# Design review: a minibinder against phosphopantetheine adenylyltransferase

The target was phosphopantetheine adenylyltransferase from Acidovorax ebreus, an enzyme of coenzyme A biosynthesis. The site lay along a helix and its neighbouring loops, and the binder was a helical protein of 77 residues. All structures and binding effects here came from model predictions, and experiments might show something different.

Target sequence: MAHVLAVYPGTFDPITLGHEDLVRRAARLFDRVIVAVAIAHHKKTLFSLDERMEMARQALADCPQVQVESFEGLVTEFTAARGGTAMVRGLRSGTDFDYEFQLAGMNRALVPGVETVFLTPASQYQFISSTLVREIGTLGGDVAQFVSPGVHERLLHKLGRTAAA

Starting binder sequence: SKLYGMNKKQFFDWLEENYPEIEKFAEVDGEGFADQVLLVMYHELLKIKREAKGMEEFDREMEIVLGQLRNILALLQ

Structure prediction before any mutation:
């Protein structure tokens, strides 16, 4: 029986129900899924790497096929180093597809043994993003419907301490 | 040429200076796409440095890869 390892990369600042949906969909297609949390070099994050890792592990604790790791550098090389052959990316719109399509071609040229697989979220999660969650939460809005209960608690704590100034 | 001598930081700075769309997109990108674009470009630079037989070939191959970057960035409009 062939064992296929897939990698689902992202910043996960924080992990959302949309991310969890995609991970669970990937787990139906692949034997193992690594949720690869980026050590973000290019932009500032609301949560530290350790916090993002912890939230992801807690959110997906009921999925034995899933493990959470951090990564730095080119995600396609990380995937190959783990013996993985698939990178999973989520698509929320046709605009996402256009530029994700281009990046997938460039990645294949660099590491031919790793393919990009695109999945679309269930319709109720299609509009959810970490950026939206952070923006609404920072403005005092209710984000409970976009994240798991554990993530919601951590988000309120992080923002309440910042907003209490 | 100038790109040949750049380290990773110098190259990322050069890319963001010459293609400011990358930084604007990165501010709203929650999926880490912009970081991966920068890293892919740097790995292409390293590959071309390793494989090119002279500066004319290096410049030509880098122009091709930068063209691919411009195609990606045009889709952000």
């Amino acid at each position: 029986m062939a064992h296929v390892l897939a990698v689902y990369p992202g910043t996960f600042d924080p992990i959302t129900l949309g991310h969890e949906d995609l991970v669970r969909r990937a787990a139906r297609l692949f034997d193992r899924v690594i949720v690869a949390v980026a050590i973000a070099h290019h932009k500032k994050t609301l949560f530290s790497l350790d916090e993002r890792m912890e939230m992801a592990r807690q959110a997906l604790a009921d999925c034995p096929q899933v493990q959470v790791e951090s990564f730095e550098g080119l995600v396609t090389e990380f995937t190959a180093a783990r013996g993985g052959t698939a990178m999973v990316r989520g698509l929320r719109s046709g605009t996402d597809f256009d530029y994700e399509f281009q990046l997938a071609g460039m990645n294949r040229a660099l590491v031919p043994g790793v393919e990009t697989v695109f999945l679309t979220p269930a319709s109720q999660y299609q509009f959810i993003s970490s950026t939206l969650v952070r923006e609404i939460g920072t403005l005092g809005g209710d984000v409970a419907q976009f994240v798991s209960p554990g993530v919601h608690e951590r988000l309120l704590h992080k923002l309440g301490r910042t907003a209490a100034a | 040429s100038k790109l040949y001598g750049m380290n990773k930081k110098q190259f990322f700075d050069w890319l963001e200076e010459n293609y400011p769309e990358i930084e604007k997109f990165a501010e709203v990108d929650g999926e880490g796409f912009a970081d991966q674009v920068l890293l892919v470009m740097y790995h292409e630079l390293l590959k071309i440095k390793r494989e090119a037989k002279g500066m004319e070939e290096f410049d030509r191959e880098m122009e091709i890869v930068l063209g691919q970057l411009r195609n990606i960035l045009a889709l952000l409009q």

The target helix presented Tyr99, Leu103, Met106 and Leu110, with Gly73, Leu74 and Val75 alongside and the charged Arg89, Arg92, Asp96 and Glu100 toward one end. The binder's third helix lay across this surface, flanked by its second and fourth. Each step mutated the best binder so far, called the parent, and was compared with it.

## 1. D29M

With D29M, predicted affinity was higher than for the starting design, and the variant became the parent. Asp29, in the binder's second helix, had no lasting contact with the target, whereas methionine rested against target Tyr99. Binder Ile72 and Leu76 also gained contacts with that tyrosine, although Val40 lost target Leu103. A flexible, nonpolar side chain probably covered the ring better than a short carboxylate could.

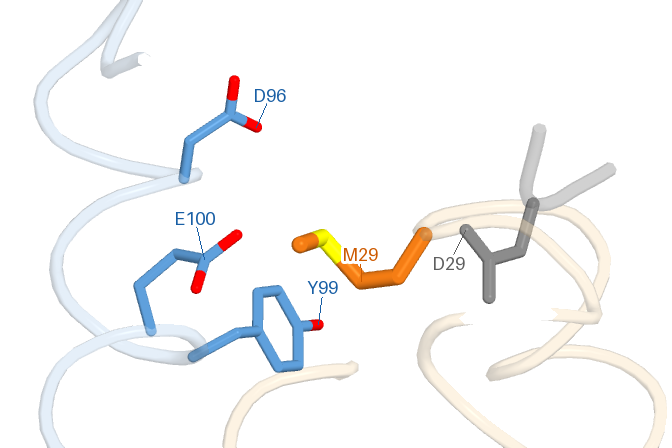
D29M is shown with the old binder laid onto the new pose, the old side chain in gray, the new one in orange, and target Asp96, Tyr99 and Glu100 in blue. In every panel, a dashed line is a polar contact in that particular model; some don't hold up in repeat predictions, and the text doesn't count them.

## 2. F33M and M41Q

Together, F33M and M41Q were predicted to weaken binding greatly, and neither was kept. In the third helix, Phe33 had lain against target Tyr99, Glu100 and Leu103, and methionine no longer reached the tyrosine. Gln41 only grazed target Met106, against which Met41 had sat. Both mutations thinned nonpolar contact with the target helix, so their costs could not be separated.

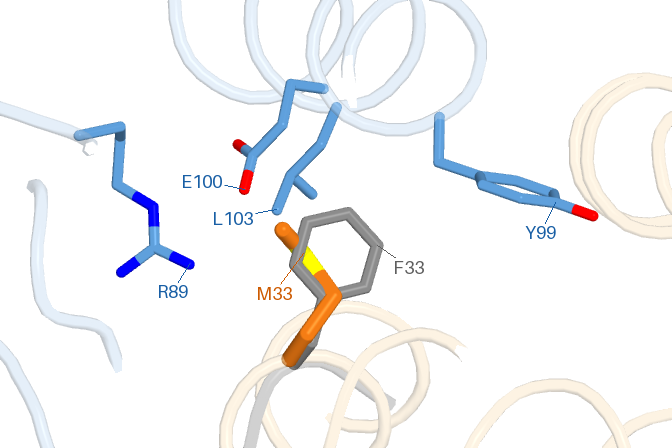
F33M is shown with target Arg89, Tyr99, Glu100 and Leu103.

## 3. L39E

L39E lowered predicted affinity, so the parent stood. In this third-helix position, glutamate met target Gly73 and Leu74 just as leucine had. Elsewhere, binder Ile72 lost its contact with target Tyr99, but nothing at the mutated position clearly explained the result.

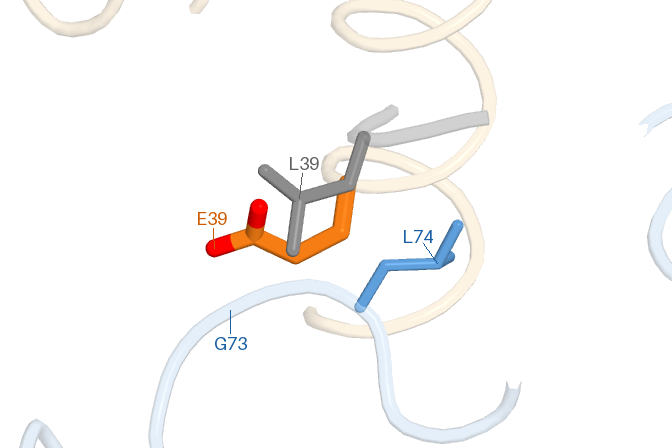
L39E appears beside target Gly73 and Leu74.

## 4. E44F

E44F was predicted to strengthen binding and was carried forward. Glu44, on the third helix, had touched only target Leu110, while phenylalanine spanned Met106, Ala109 and Leu110. These residues formed a nonpolar patch, which probably suited an aromatic ring better than a charge that is costly to strip of water. Binder Val40 also regained target Leu103, though Ile72 and Leu76 gave up interactions with target Tyr99.

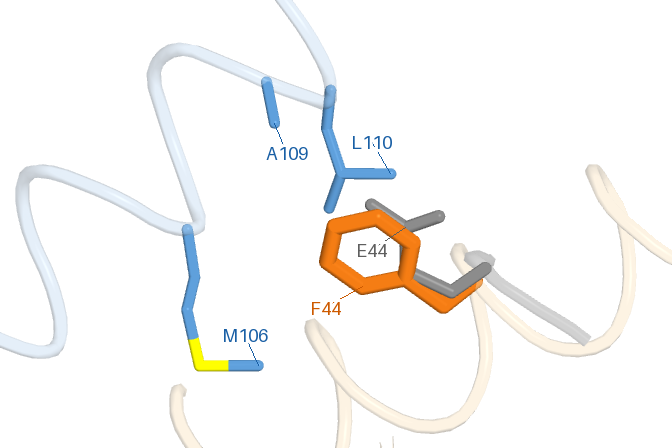
E44F is drawn with target Met106, Ala109 and Leu110.

## 5. H43Y

H43Y left predicted affinity about the same, and histidine was retained. His43, in the third helix, lay against target Leu74 and Leu110 and formed a hydrogen bond to Glu77. Tyrosine preserved the leucine contacts and touched Glu77 without that bond. Its larger ring may have made up for the lost polar interaction.

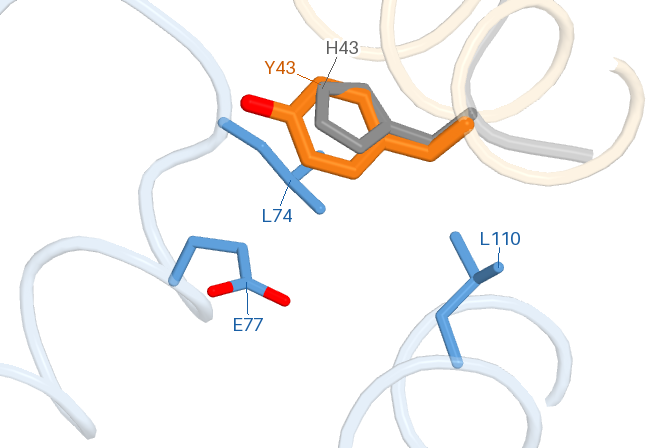
H43Y is shown among target Leu74, Glu77 and Leu110.

## 6. I72Y

Predicted affinity was lower with I72Y, which was dropped. Ile72, on the fourth helix, had rested against target Gln102. Tyrosine kept that contact, reached target Tyr99 and formed a hydrogen bond to its backbone. However, binder Val40 lost target Leu103, and binder Gln68 lost target Met106. Making room for the ring may have cost more nearby than the new bond returned.

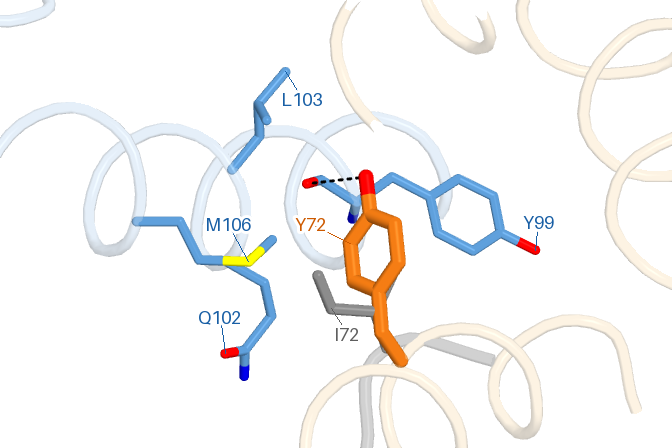
I72Y appears with target Tyr99, Gln102, Leu103 and Met106.

## 7. F33V

F33V made little difference to predicted affinity, and Phe33 stayed. Valine gave up the ring's contacts with target Tyr99 and Glu100 and only brushed Arg89 and Leu103. Binder Val37 gained contact with Leu103, perhaps compensating. The ring was therefore dispensable in this parent, a reason not to blame step 2 on its removal alone.

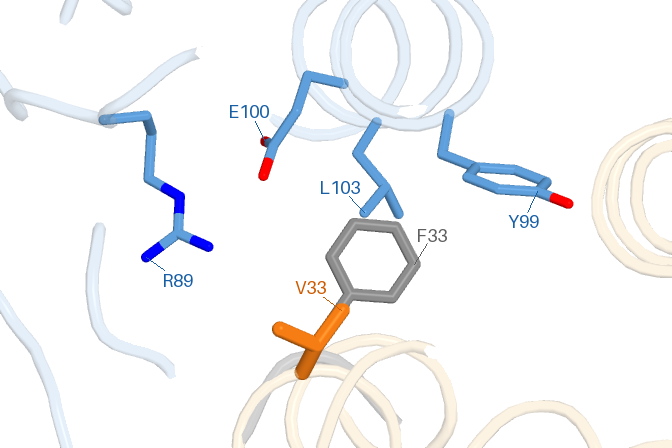
F33V is drawn with target Arg89, Tyr99, Glu100 and Leu103.

## 8. L39E

Tried on the parent carrying Phe44, L39E gave higher predicted affinity and was adopted. Both side chains again lay against target Gly73 and Leu74, so the contacts did not explain the reversal from step 3. The two parents differed only by E44F. One possibility was that Glu39 became favorable once the negative charge of Glu44 had left the same helix.

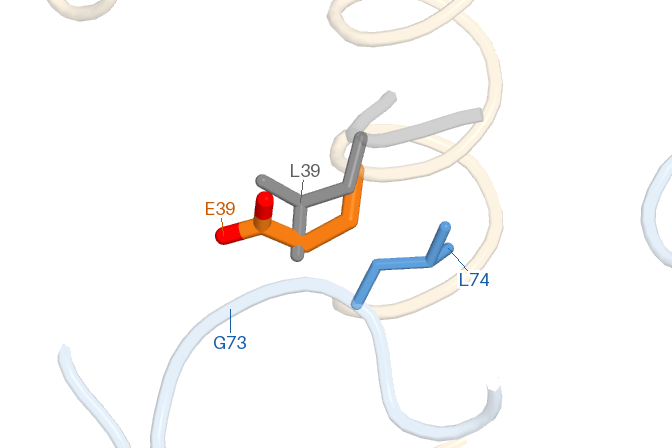
L39E is shown next to target Gly73 and Leu74.

## 9. E39Y

Predicted affinity was essentially unchanged by E39Y, and the parent kept Glu39. Tyrosine met the same target residues, Gly73 and Leu74, and its extra bulk found no new partner. A partly exposed position might accept either residue, since both combine a carbon surface with a polar tip.

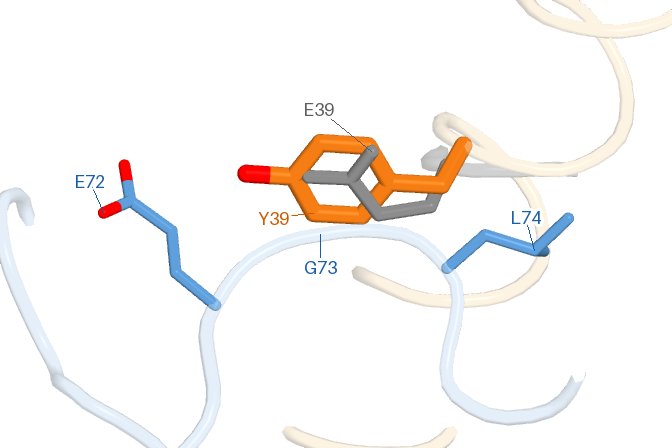
E39Y appears with target Glu72, Gly73 and Leu74.

## 10. V40M

V40M was predicted to weaken binding and was set aside. From the third helix, Val40 had bridged target Leu74 and the helical residues Leu103, Met106 and Leu110. Methionine held the helical contacts but lost Leu74. Both side chains are hydrophobic, so shape was the likely difference, with compact, branched valine fitting this junction better than a long chain.

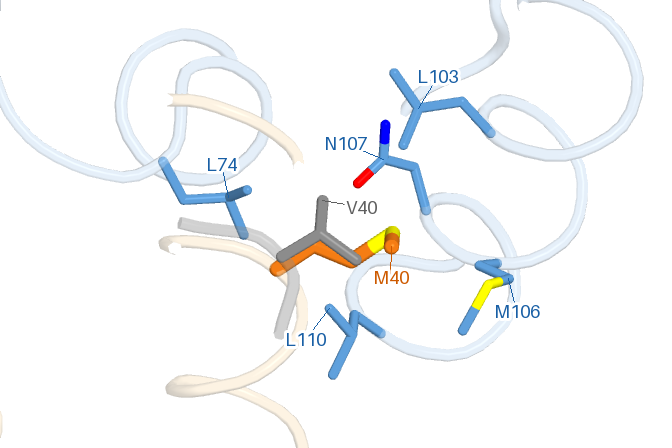
V40M is shown among target Leu74, Leu103, Met106, Asn107 and Leu110.

## 11. F44W

With F44W, predicted affinity was lower, and phenylalanine remained. Tryptophan still covered target Ala109 and Leu110 but lost Met106. The larger ring apparently could not sit across the whole patch. Of the residues tried at binder position 44, only phenylalanine reached Met106, and it fared best.

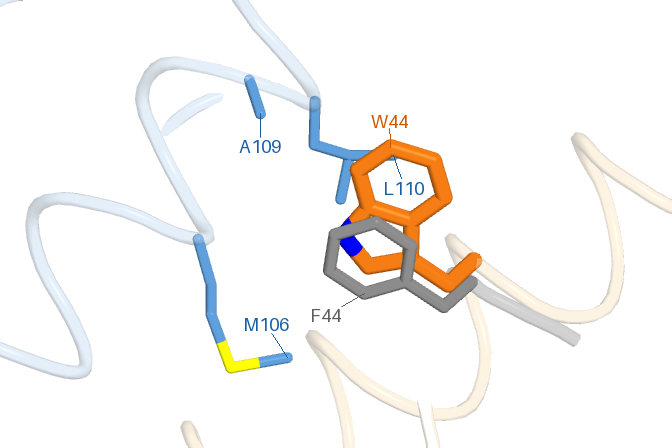
F44W is drawn beside target Met106, Ala109 and Leu110.

## 12. K8F and Q68I

The pairing of K8F and Q68I gave much lower predicted affinity and was discarded. Lys8, in the first helix, had skimmed target Gly73, while phenylalanine found no stable partner. In the fourth helix, isoleucine met target Met106 as Gln68 had. These small contact changes did not explain so large a loss. An exposed ring or a poorly fitting branched side chain might have contributed, but neither mutation was tested alone.

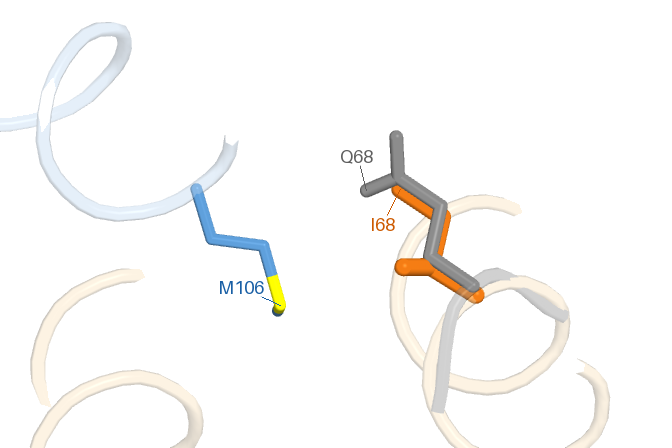
Q68I is shown with target Met106.

## 13. E31D

E31D had no appreciable effect on predicted affinity and was not retained. Glu31, in the loop between the binder's second and third helices, lay against target Lys43. Aspartate kept that contact and added a salt bridge. Ion pairs near solvent often yield little because water competes for both charges, which may have been the case here.

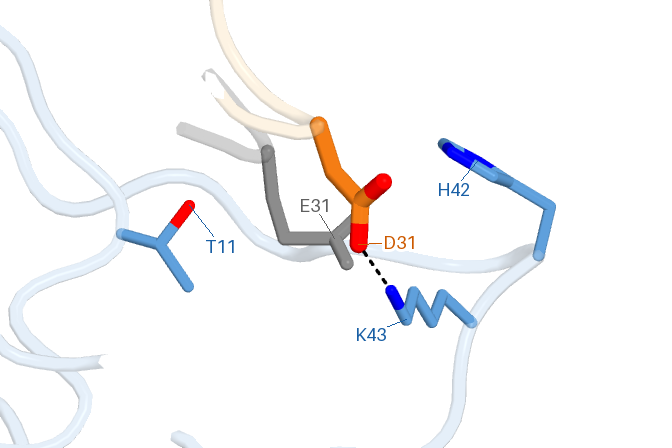
E31D appears with target Thr11, His42 and Lys43.

## 14. M29R and Q68M

M29R and Q68M together were predicted to strengthen binding, and both entered the parent. Arg29 preserved methionine's contacts with target Asp96, Tyr99 and Glu100 and added salt bridges to both acids. It also formed a hydrogen bond to the backbone of target Gly90 and, through its own backbone, another to Arg92. Nearby, binder Glu31 left target Lys43 and formed hydrogen bonds with His19 and Arg89, while Leu75 and Leu76 lost interactions with target Tyr99.

Arginine's long stem and charged tip plausibly suited a tyrosine flanked by acids, despite the like charges of target Arg89 and Arg92 close by. Met68, meanwhile, gave target Met106 a less polar neighbour than glutamine. Either mutation, or both, could have supplied the gain.

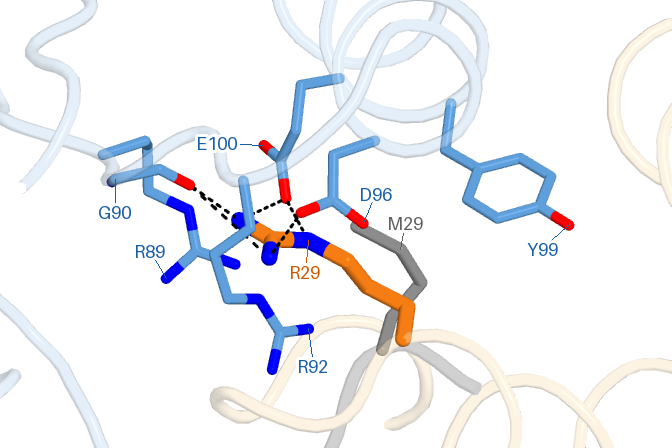
M29R is shown with target Arg89, Gly90, Arg92, Asp96, Tyr99 and Glu100.

## 15. E39L

Restoring leucine through E39L lowered predicted affinity, so Glu39 stayed. Contact with target Gly73 and Leu74 persisted. Farther away, binder Arg29 lost its bond to target Arg92 and its contact with Tyr99, and binder Glu31 lost its bond to target His19. The link to position 39 was unclear, but the result agreed with step 8: with Phe44 present, glutamate was preferred to leucine.

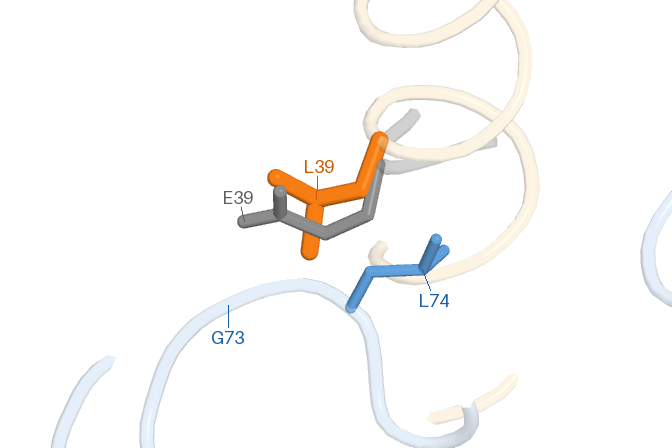
E39L is drawn beside target Gly73 and Leu74.

## 16. D35Y and L76Y

Predicted affinity was far lower with D35Y and L76Y, and the parent was unchanged. Asp35, in the third helix, had only brushed target Lys43, and its replacement settled against Ala40. In the fourth helix, Tyr76 made fuller contact with target Tyr99 than leucine had. Yet binder Val28 lost Tyr99, and Arg29 lost its hydrogen bonds to target Gly90 and Arg92. One or both bulky rings may have displaced the second helix.

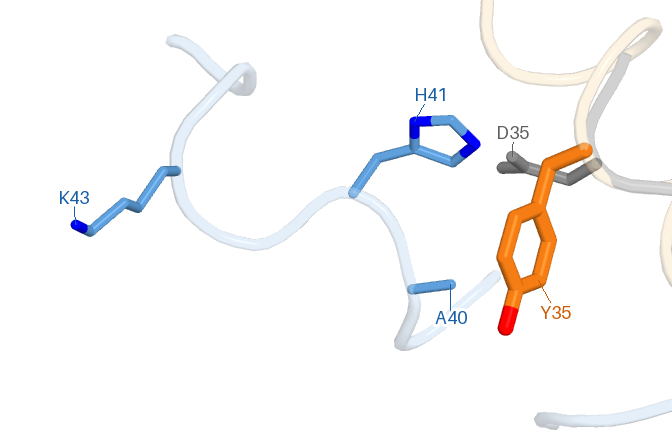
D35Y appears with target Ala40, His41 and Lys43.

## 17. A26K

A26K was predicted to weaken binding and was not kept. Ala26, in the second helix, had sat just within reach of target Lys43 and Thr131, whereas lysine made no consistent contact. Binder Val28 again lost target Tyr99, and Arg29 its bonds to target Gly90 and Arg92. Added bulk, or repulsion from target Lys43, could have shifted this end of the binder.

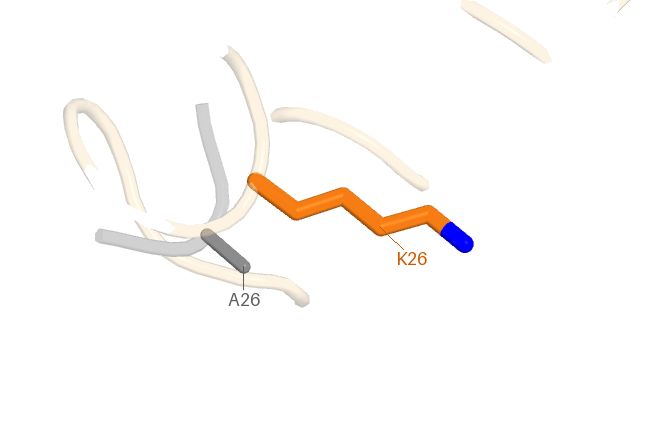
A26K is shown with the old binder laid onto the new pose and no target residue close enough to draw.

## 18. F33Y and V37G

Combining F33Y with V37G made predicted affinity much lower, and both were rejected. Tyr33 touched target Arg89 and Leu103 but lost Tyr99 and Glu100. Position 37 remained at the fringe of target Leu103, and binder Val28 and Arg29 suffered the same losses as in step 17. Glycine may have destabilized the third helix, or the added hydroxyl may have redirected the ring, but the pair left the cause unresolved.

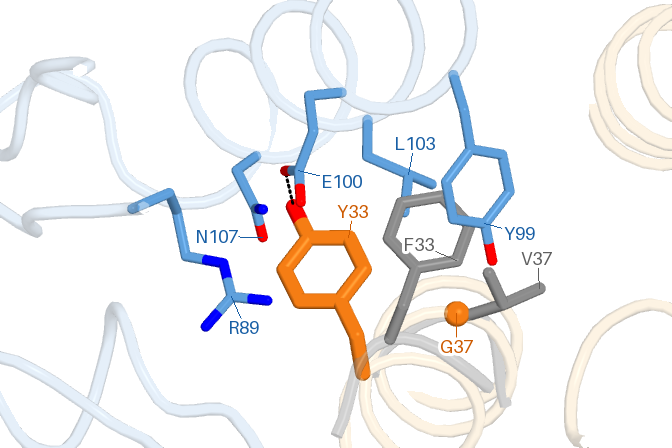
F33Y and V37G are shown with target Arg89, Tyr99, Glu100, Leu103 and Asn107.

## The best design and what the predictions favored

The best design came from step 14 and differed from the start by D29R, L39E, E44F and Q68M. Its predicted affinity was far higher than that of the starting design, and its interface was modelled with confidence.

Final binder sequence: SKLYGMNKKQFFDWLEENYPEIEKFAEVRGEGFADQVLEVMYHFLLKIKREAKGMEEFDREMEIVLGMLRNILALLQ

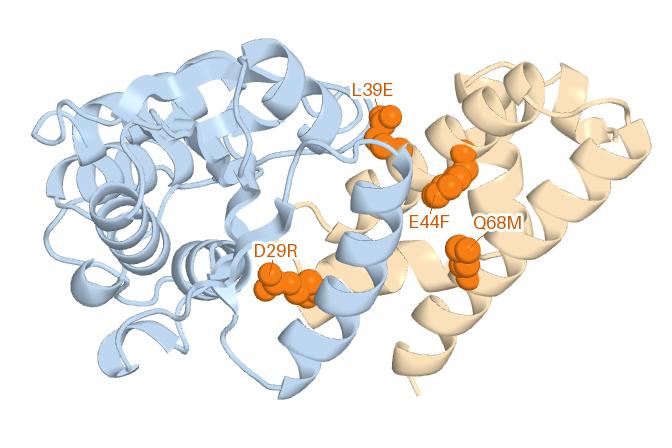
The whole final complex is shown with the target in pale blue, the binder in pale orange, and side chains that differ from the start as orange spheres.

The predictions favored closely fitted nonpolar side chains over the target's hydrophobic surface. Compact binder Val40 bridged target Leu74 and the helix, and binder Phe44 covered target Met106, Ala109 and Leu110. Along the binder's fourth helix, Met68, Ile72 and Leu75 met target Met106, Gln102 and Tyr99, respectively. On the other flank, binder Gln36, which was never varied, bonded to the backbone of target Gly73 and Val75. Binder position 43 accepted histidine or tyrosine, and position 39 did best with glutamate or tyrosine once Phe44 was present.

Around target Tyr99, the predictions favored a long side chain at binder position 29. Methionine improved on aspartate, and arginine, tested only alongside Met68, also paired with target Asp96 and Glu100. Binder Phe25, Val28 and Phe33 helped surround the tyrosine, although valine was tolerated at position 33 in an earlier parent.

The mutations to avoid were mostly enlargements: methionine at binder position 40, tryptophan at 44, tyrosine at 72 and lysine at 26. The largest predicted losses came from the pairs F33M with M41Q, K8F with Q68I, D35Y with L76Y, and F33Y with V37G. Overall, the predictions favored a binder that covered the hydrophobic helix without crowding it and reached the charged end with a long, flexible side chain.